# Side-chain swaps in a minibinder against an HTH-type transcriptional regulator

The target was a helix-turn-helix (HTH) transcriptional regulator from Thermococcaceae, or possibly one domain of it, and the binder was an 87-residue miniprotein.

Target sequence: MPVNARDKTKFIEIVERMLTRWGYGSTEARVYAVLLFHGEPMTISELAKETGLSRSSISIALSKLTREYFVTCKRRGRIKYFTAVPIFLEKFLKIPKDTLEREIKPLKSIVEKLMDEADEGRKRQLEDVKKELDVLECMLKKIIELEEKESECISSSRSS

Starting binder sequence: GPTPEEHRAAMQAIKDVMEQVFDLNDEAADRANALDAALAAAGGKDPDLKEAEKTLDEKGEFLEAVHDNVLQPLYFEVERQLEEALQ

The two are predicted to dock like this:
């Protein structure tokens, strides 16, 4: 099934919610989400066109995201290009069930659709995103399982 | 010292200058790309075109340095002062 405009909107909204929950501003969240969805390096001008935000606001957001290791920058000729880094693990430990069901599973589904449409260059980059989502899904499932077992132990002890 | 409103106005002014720097840098890059095409048509041998392209590349590097080393640090410093004023 091809990626449609609703899939793109949903991807961006989910990622924006994640960064906003982690305390990032709306501009940082929007810029990161667009970069992550795109999967290939983008310029500030391309980000401005895609987001409707000013180049100055995007430049400031990228500086903040780079300091937090969400984004890397590389020069190609006269122009700087920016790429999202899918670093999620340390941010997900607080609400594992909601994260798994409402964010990670839907993101993984959309990434798989993007990979089906991508050329080989974009496909390799998206494979890295997919690998990180697979690892995180596995870890969240294990955390949820441990939390359920702990709850059962506490409930049984108190009701005896 | 400056009010929170004055800090916000300064931050906006810095962003306005960043936009002007982006416009100037885009213009320099467009002209440099046009010179690349002209040099290709001349077989890469026109010293006046090479010198003009070098000048435009140096202008682009200067404008980027103004943005990276002056405007962004100034914005973050004013932002930090605003955060302190709001405590």
């Amino acid at each position: 099934m091809p990626v449609n405009a609703r899939d793109k909107t949903k991807f961006i909204e989910i990622v924006e919610r994640m960064l906003t929950r982690w305390g990032y501003g709306s501009t940082e969240a929007r810029v990161y989400a667009v970069l992550l969805f795109h999967g290939e390096p983008m310029t500030i001008s391309e980000l401005a066109k895609e987001t409707g935000l000013s180049r100055s606001s995007i430049s400031i957001a990228l500086s903040k995201l780079t300091r937090e290791y969400f984004v890397t920058c590389k020069r190609r000729g006269r122009i700087k290009y920016f790429t999202a880094v899918p670093i999620f693990l340390e941010k997900f430990l607080k609400i594992p069930k909601d994260t798994l069901e409402r964010e990670i599973k839907p993101l993984k589904s959309i990434v798989e659709k993007l990979m089906d449409e991508a050329d080989e260059g974009r496909k390799r980059q998206l494979e890295d995103v997919k690998k990180e989502l697979d690892v995180l899904e596995c870890m969240l499932k294990k955390i949820i399982e441990l939390e359920e077992k702990e709850s059962e132990c506490i409930s049984s002890s108190r009701s005896s | 010292g400056p009010t929170p409103e004055e800090h916000r106005a300064a931050m906006q002014a810095i962003k306005d200058v960043m936009e002007q720097v982006f416009d100037l840098n885009d213009e320099a890059a467009d002209r440099a790309n046009a010179l690349d095409a002209a040099l290709a048509a001349a077989g890469g041998k026109d010293p006046d075109l090479k010198e003009a392209e070098k000048t435009l590349d140096e202008k682009g590097e200067f404008l980027e340095a103004v943005h990276d080393n002056v405007l962004q640090p100034l914005y973050f410093e004013v932002e930090r002062q605003l955060e302190e004023a709001l405590q």

The target site combined serines, isoleucines and basic side chains. Helices supplied Ile44, Arg55, Ser56, Ser57, Ser59, Ile60, Ser63, Lys64 and Arg67, strands supplied Arg75 and Lys80, and loops supplied Ser54 and Arg78. All structures and binding effects described here were computed rather than measured. Each mutant was made from, and compared with, the best design so far.

## 1. E19T

Introducing E19T lowered the binder's predicted affinity. Glu19, in helix 1, had formed a salt bridge with target Arg55 and hydrogen bonds to Ser56 and the backbone of both residues. The mutant could not be placed reliably, perhaps because threonine is too short and lacks the charge. The starting design was retained.

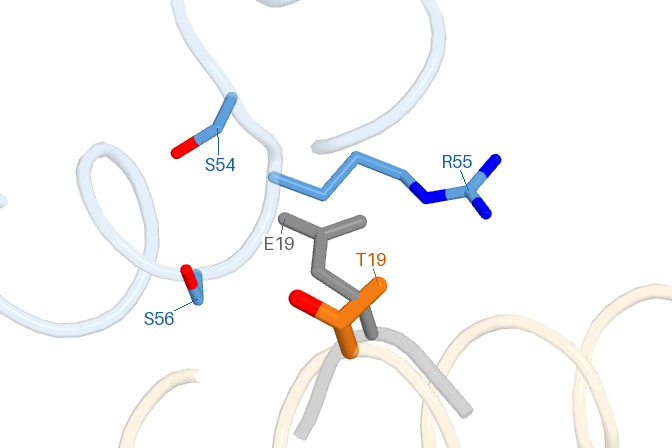
E19T, with the old side chain in gray, the new one in orange and target Ser54, Arg55 and Ser56 in blue. Each close-up shows one of several predicted models, with close polar atoms joined by dashes; a bond that most other predictions lack is treated as absent in the text.

## 2. M18Y/E19W/H67N/Q72I

Adding M18Y/E19W/H67N/Q72I was expected to weaken binding. Binder Met18 had rested against target Ser56 and Ile60, while His67 and Gln72 in helix 2 had hydrogen-bonded to target Ser59. No dependable complex emerged. Losing Glu19 again may have contributed, but the swaps could not be separated.

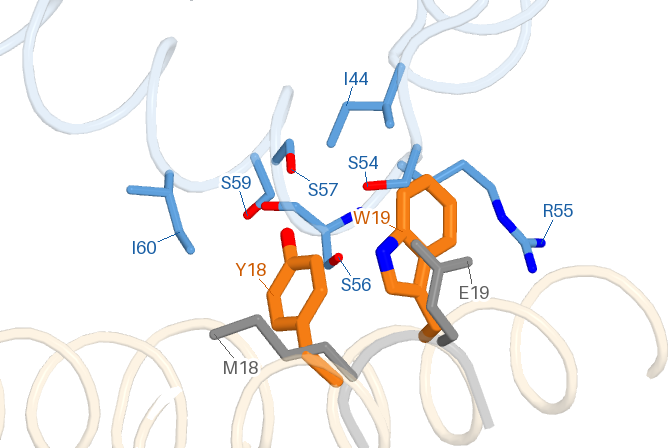
E19W and M18Y overlaid on the earlier pose, near target Arg55, Ser56 and Ile60.

## 3. K15N/E19N/F22D/F76Q

In predicted binding, K15N/E19N/F22D/F76Q was impaired. Binder Lys15 had hydrogen-bonded to target Ser57, Phe22 had covered target Ile44, Arg55 and Ser59, and Phe76 had covered target Ile60, Ser63 and Lys64. The mutant's position was uncertain, plausibly because two aromatic surfaces went along with Glu19.

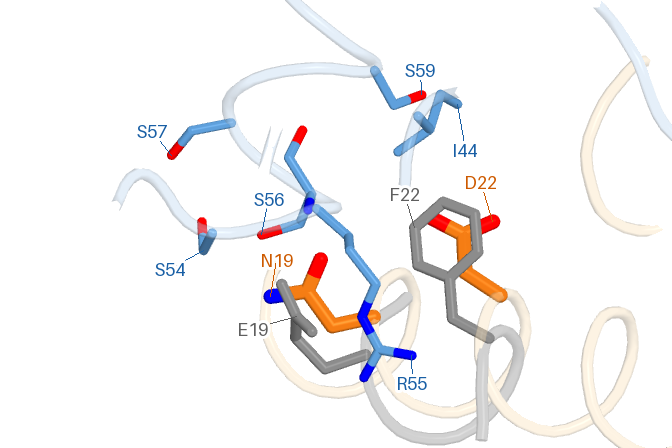
E19N and F22D overlaid on the earlier pose, near target Ile44, Arg55, Ser56 and Ser59.

## 4. Q72L

With Q72L, predicted binding went up sharply. Binder Gln72 had hydrogen-bonded to the side chain and backbone of target Ser59, whereas leucine packed against target Ile60. Burying nonpolar surface was probably worth more here than hydrogen bonds that compete with water. The swap was carried forward.

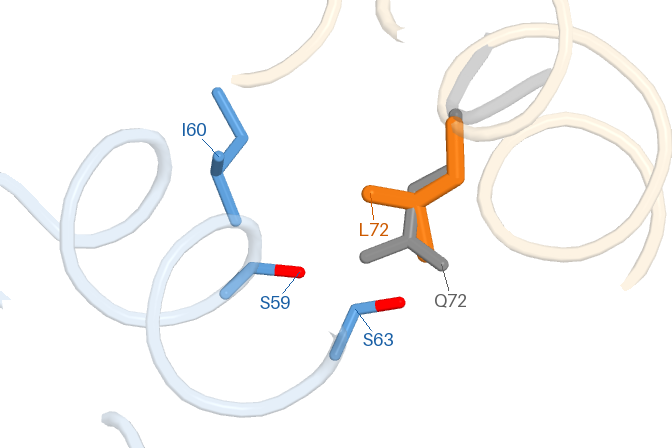
Q72L beside target Ser59, Ile60 and Ser63.

## 5. A29Y

Taken alone, A29Y was predicted to bind far more tightly than the best design so far. Ala29 in helix 1 had made no lasting contact, but tyrosine reached target Arg78, and binder Ala32 regained its own contact there. An aromatic ring can lie along an arginine side chain, which may explain the gain. Tyr29 was kept alongside Leu72.

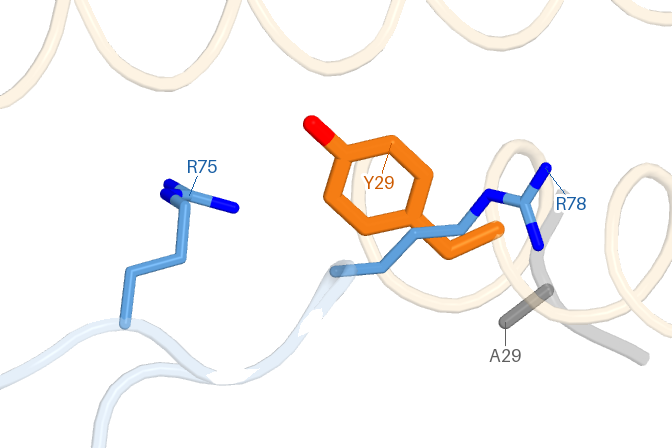
A29Y beside target Arg75 and Arg78.

## 6. F22T/E53L/E64N/L72T

Introducing F22T/E53L/E64N/L72T greatly lowered predicted affinity. Binder Glu53 and Glu64, in helix 2, had paired with target Arg78 and Arg75, respectively. Both charges disappeared, and small polar threonines replaced two packing residues. Without a reliable model of the complex, the loss could not be apportioned.

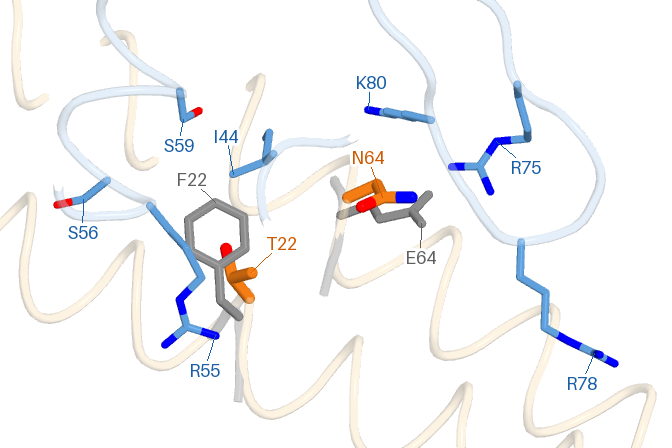
F22T and E64N overlaid on the earlier pose, near target Ile44, Arg55, Arg75 and Lys80.

## 7. Y29K/E53I/V78I/R80K

Adding Y29K/E53I/V78I/R80K was expected to make binding much weaker. Binder Val78 and Arg80 had not steadily touched the target, whereas Tyr29 and Glu53 had both engaged its Arg78. Lysine at position 29 might repel that arginine, although the model was too uncertain to show this.

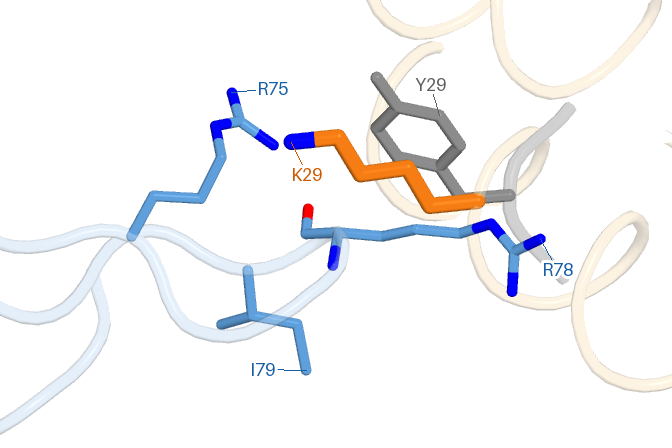
Y29K overlaid on the earlier pose, near target Arg75, Arg78 and Ile79.

## 8. M18W/F22S/N33S/E64Q

In predicted binding, M18W/F22S/N33S/E64Q was severely impaired. The swaps enlarged position 18, removed the Phe22 ring, neutralized Glu64 and shortened Asn33, which had hydrogen-bonded to target Arg78. Any of these could have mattered, and the new contacts were unresolved.

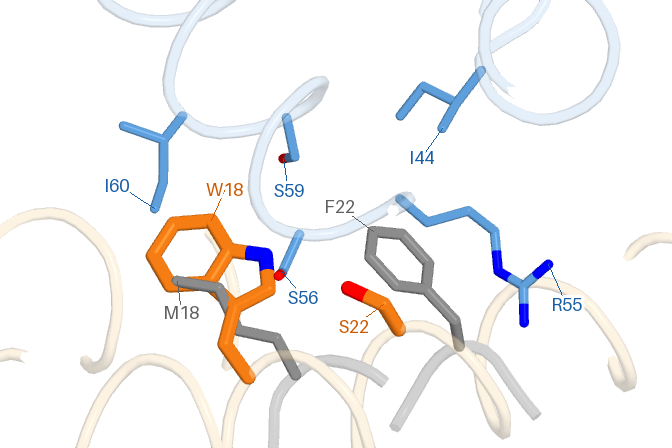
M18W and F22S with target Ile44, Arg55, Ser56 and Ile60.

## 9. D23I/D36N/E53V/F76M

With D23I/D36N/E53V/F76M, predicted binding went down sharply. Salt bridges were lost from binder Asp23 and the unchanged Glu19 to target Arg55, and from binder Asp36 and Glu53 to target Arg78. Met76 still met target Ile60 and Lys64 but missed Ser63. Poorer charge pairing probably contributed, despite a new bridge from binder Asp68 to target Arg75.

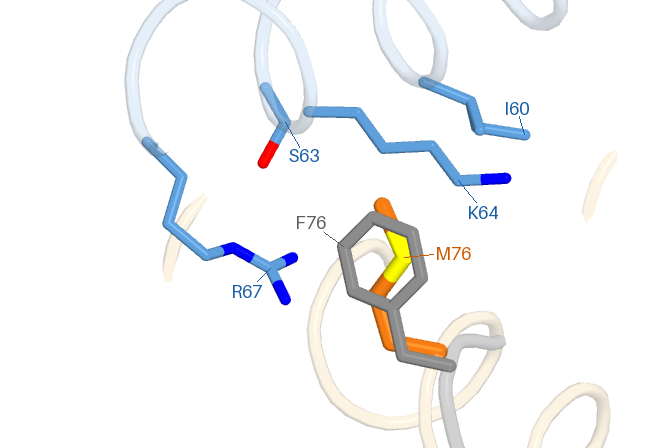
F76M beside target Ile60, Ser63, Lys64 and Arg67.

## 10. Y29M

On its own, Y29M was predicted to bind less tightly than the best design so far. Methionine still lay against target Arg78 and also reached Ile79, so touching more residues did not help. A rigid, flat ring may suit the arginine better than a flexible chain does. Tyr29 stayed.

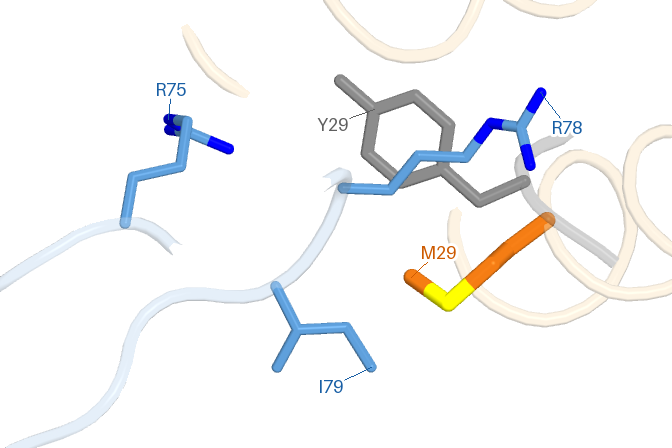
Y29M beside target Arg75, Arg78 and Ile79.

## 11. M18I/N25Q/A37V/E53I

Introducing M18I/N25Q/A37V/E53I raised predicted affinity. Binder Ile18 kept contact with target Ser56 but not Ile60, Ile53 only grazed target Arg78, and positions 25 and 37 remained without steady partners. Binder Glu64 gained a salt bridge to target Lys80, while Lys15, Phe22 and Leu72 lost some packing. These contacts did not readily explain the gain, and no single swap could be credited. All four were carried forward.

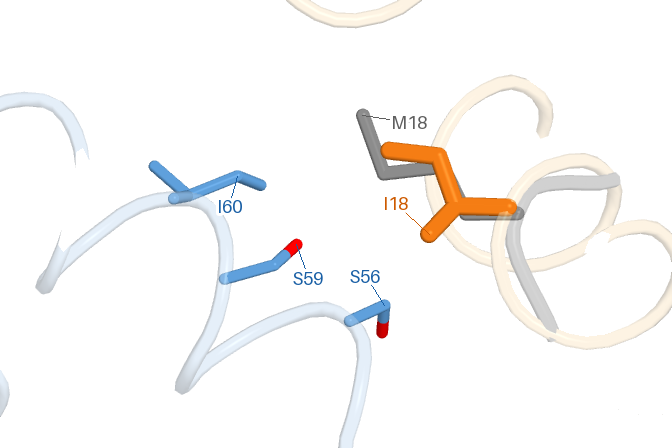
M18I beside target Ser56, Ser59 and Ile60.

## 12. E19Y/D23W/Y29I/E64W

Adding E19Y/D23W/Y29I/E64W was expected to weaken binding greatly. Replacing the three acids removed their salt bridges to target Arg55, Arg75 and Lys80. Binder Tyr19 held target Ser56 only through its own backbone, and Trp23 merely brushed target Arg55. Ile29 and Trp64 still packed against target Arg78 and Lys80, respectively, but bulk apparently could not replace charge pairing.

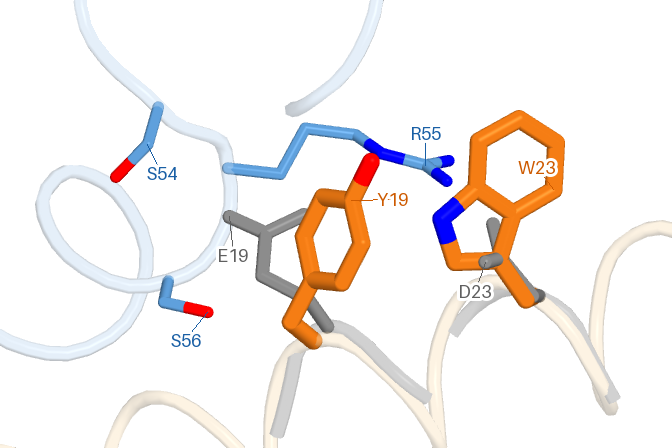
E19Y and D23W beside target Ser54, Arg55 and Ser56.

## 13. Y75H

In predicted binding, Y75H was essentially unchanged. Both rings packed from helix 2 against target Ile60, suggesting that the smaller one sufficed. Tyr75 was retained.

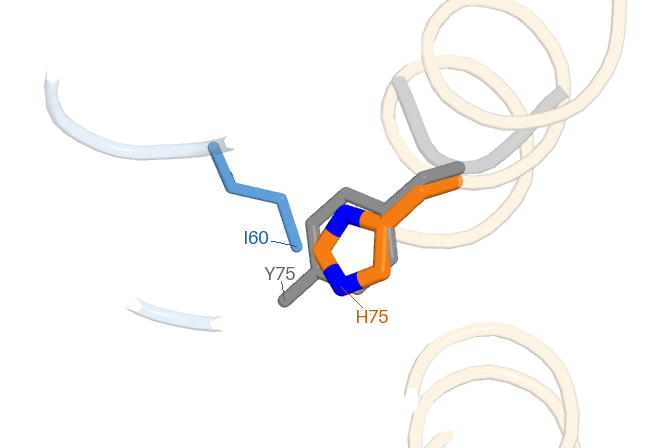
Y75H beside target Ile60.

## 14. I18L/F22S/L72R/Y75W

With I18L/F22S/L72R/Y75W, predicted binding fell steeply. The Phe22 ring was removed, and a positive charge replaced binder Leu72, which had packed with Tyr75 against target Ile60. Both changes seemed ill suited to a partly nonpolar, basic site, but no trustworthy pose was available to test this.

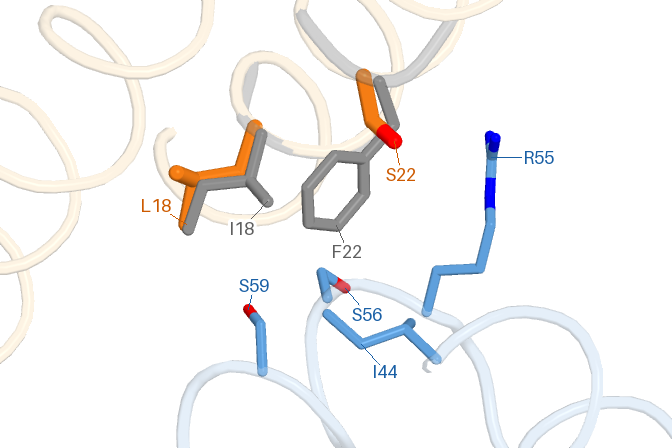
F22S and I18L overlaid on the earlier pose, near target Arg55, Ser56 and Ser59.

## 15. D23E

Taken alone, D23E was predicted to bind about as tightly as the best design so far. The longer acid hardly touched target Arg55, and binder Glu19 also lost its salt bridge there. New contacts from binder Lys15, Glu19 and Phe22 to target Ser57, Ser54 and Ile44, respectively, may have compensated. Asp23 stayed.

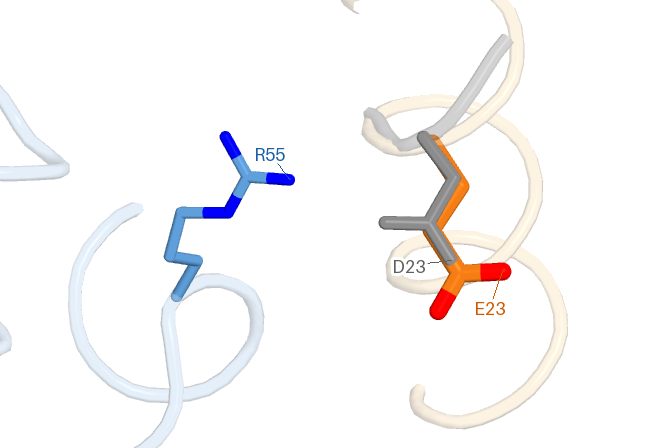
D23E beside target Arg55.

## 16. I18V

Introducing I18V left predicted affinity about the same. Valine rested on target Ser56 as isoleucine had, so the extra carbon seemed to add little. Ile18 was retained.

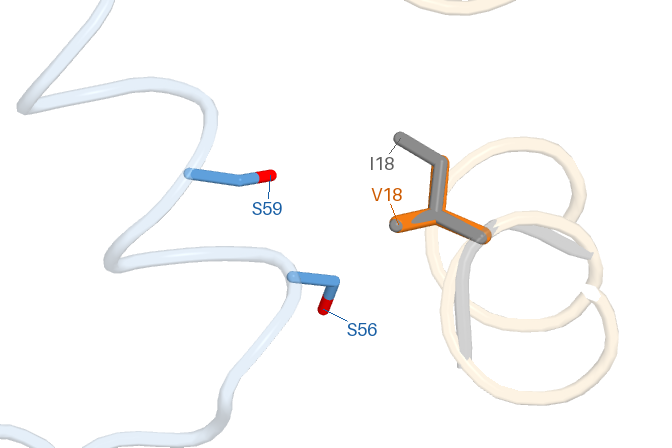
I18V beside target Ser56 and Ser59.

## 17. F22Q

Adding F22Q was expected to make binding weaker. Glutamine still packed against target Arg55 and hydrogen-bonded to the backbone of Arg55 and Ser56, but no longer touched Ser59. Neighboring binder Glu19 lost hydrogen bonds to Arg55. The new polar contacts apparently did not repay the loss of the ring, and Phe22 stayed.

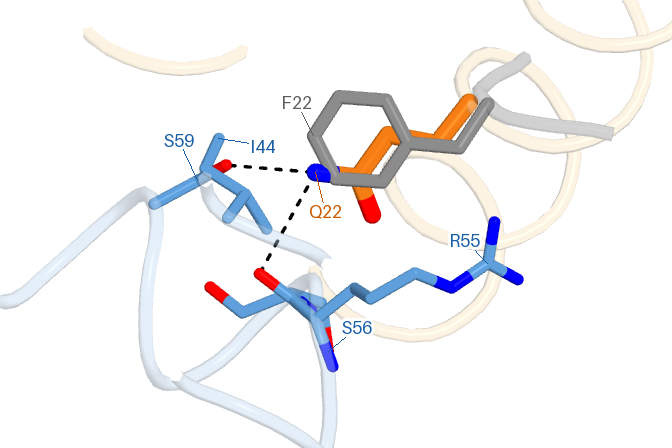
F22Q beside target Ile44, Arg55, Ser56 and Ser59.

## 18. I18Y/D57A/Y75M/F76D

In predicted binding, I18Y/D57A/Y75M/F76D was strongly impaired. Binder Asp57 had paired with target Arg78, and Phe76 had spanned target Ile60, Ser63, Lys64 and Arg67. Losing these interactions may have mattered, but the mutant could not be docked with confidence.

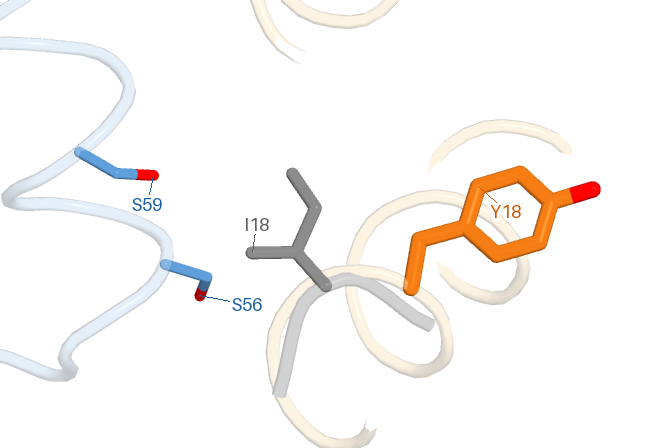
I18Y overlaid on the earlier pose, near target Ser56 and Ser59.

## Overall best design and target preferences

Mutant 11 was the best overall. It differed from the start by M18I/N25Q/A29Y/A37V/E53I/Q72L and was predicted to bind far more tightly, with a confidently modelled interface.

Final binder sequence: GPTPEEHRAAMQAIKDVIEQVFDLQDEAYDRANALDVALAAAGGKDPDLKEAIKTLDEKGEFLEAVHDNVLLPLYFEVERQLEEALQ

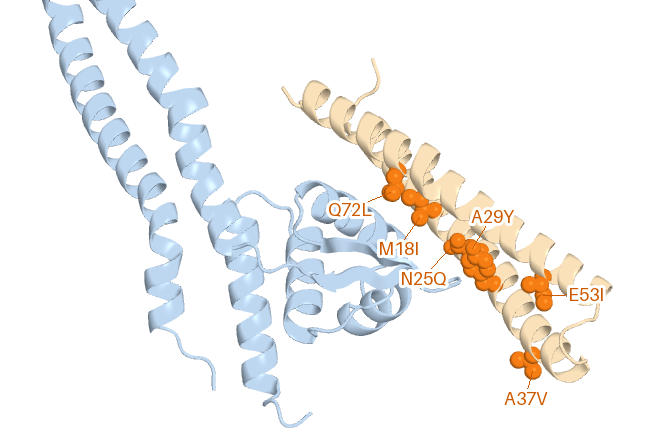
The final complex, with the target in pale blue, the binder in pale orange and side chains that differ from the start as orange spheres.

The predictions favored a binder that combined nonpolar packing with acids facing the target's basic residues. Single swaps gave the clearest support to leucine at 72 against target Ile60, tyrosine at 29 against Arg78, phenylalanine at 22 over Arg55 and Ser59, and glutamate at 19 bonded to Arg55 and Ser56.

Combined swaps suggested, less directly, keeping binder Phe76 and the acids at 23, 36, 57 and 64, which faced target Arg55, Arg75, Arg78 and Lys80. Binder position 18 accepted isoleucine or valine, 23 accepted either acid, and 75 accepted tyrosine or histidine, while the best design did without an acid at 53.

The predictions disfavored polar replacements for binder Phe22 or Leu72, loss of Glu19 or the Tyr29 ring, and removal of several interface acids at once.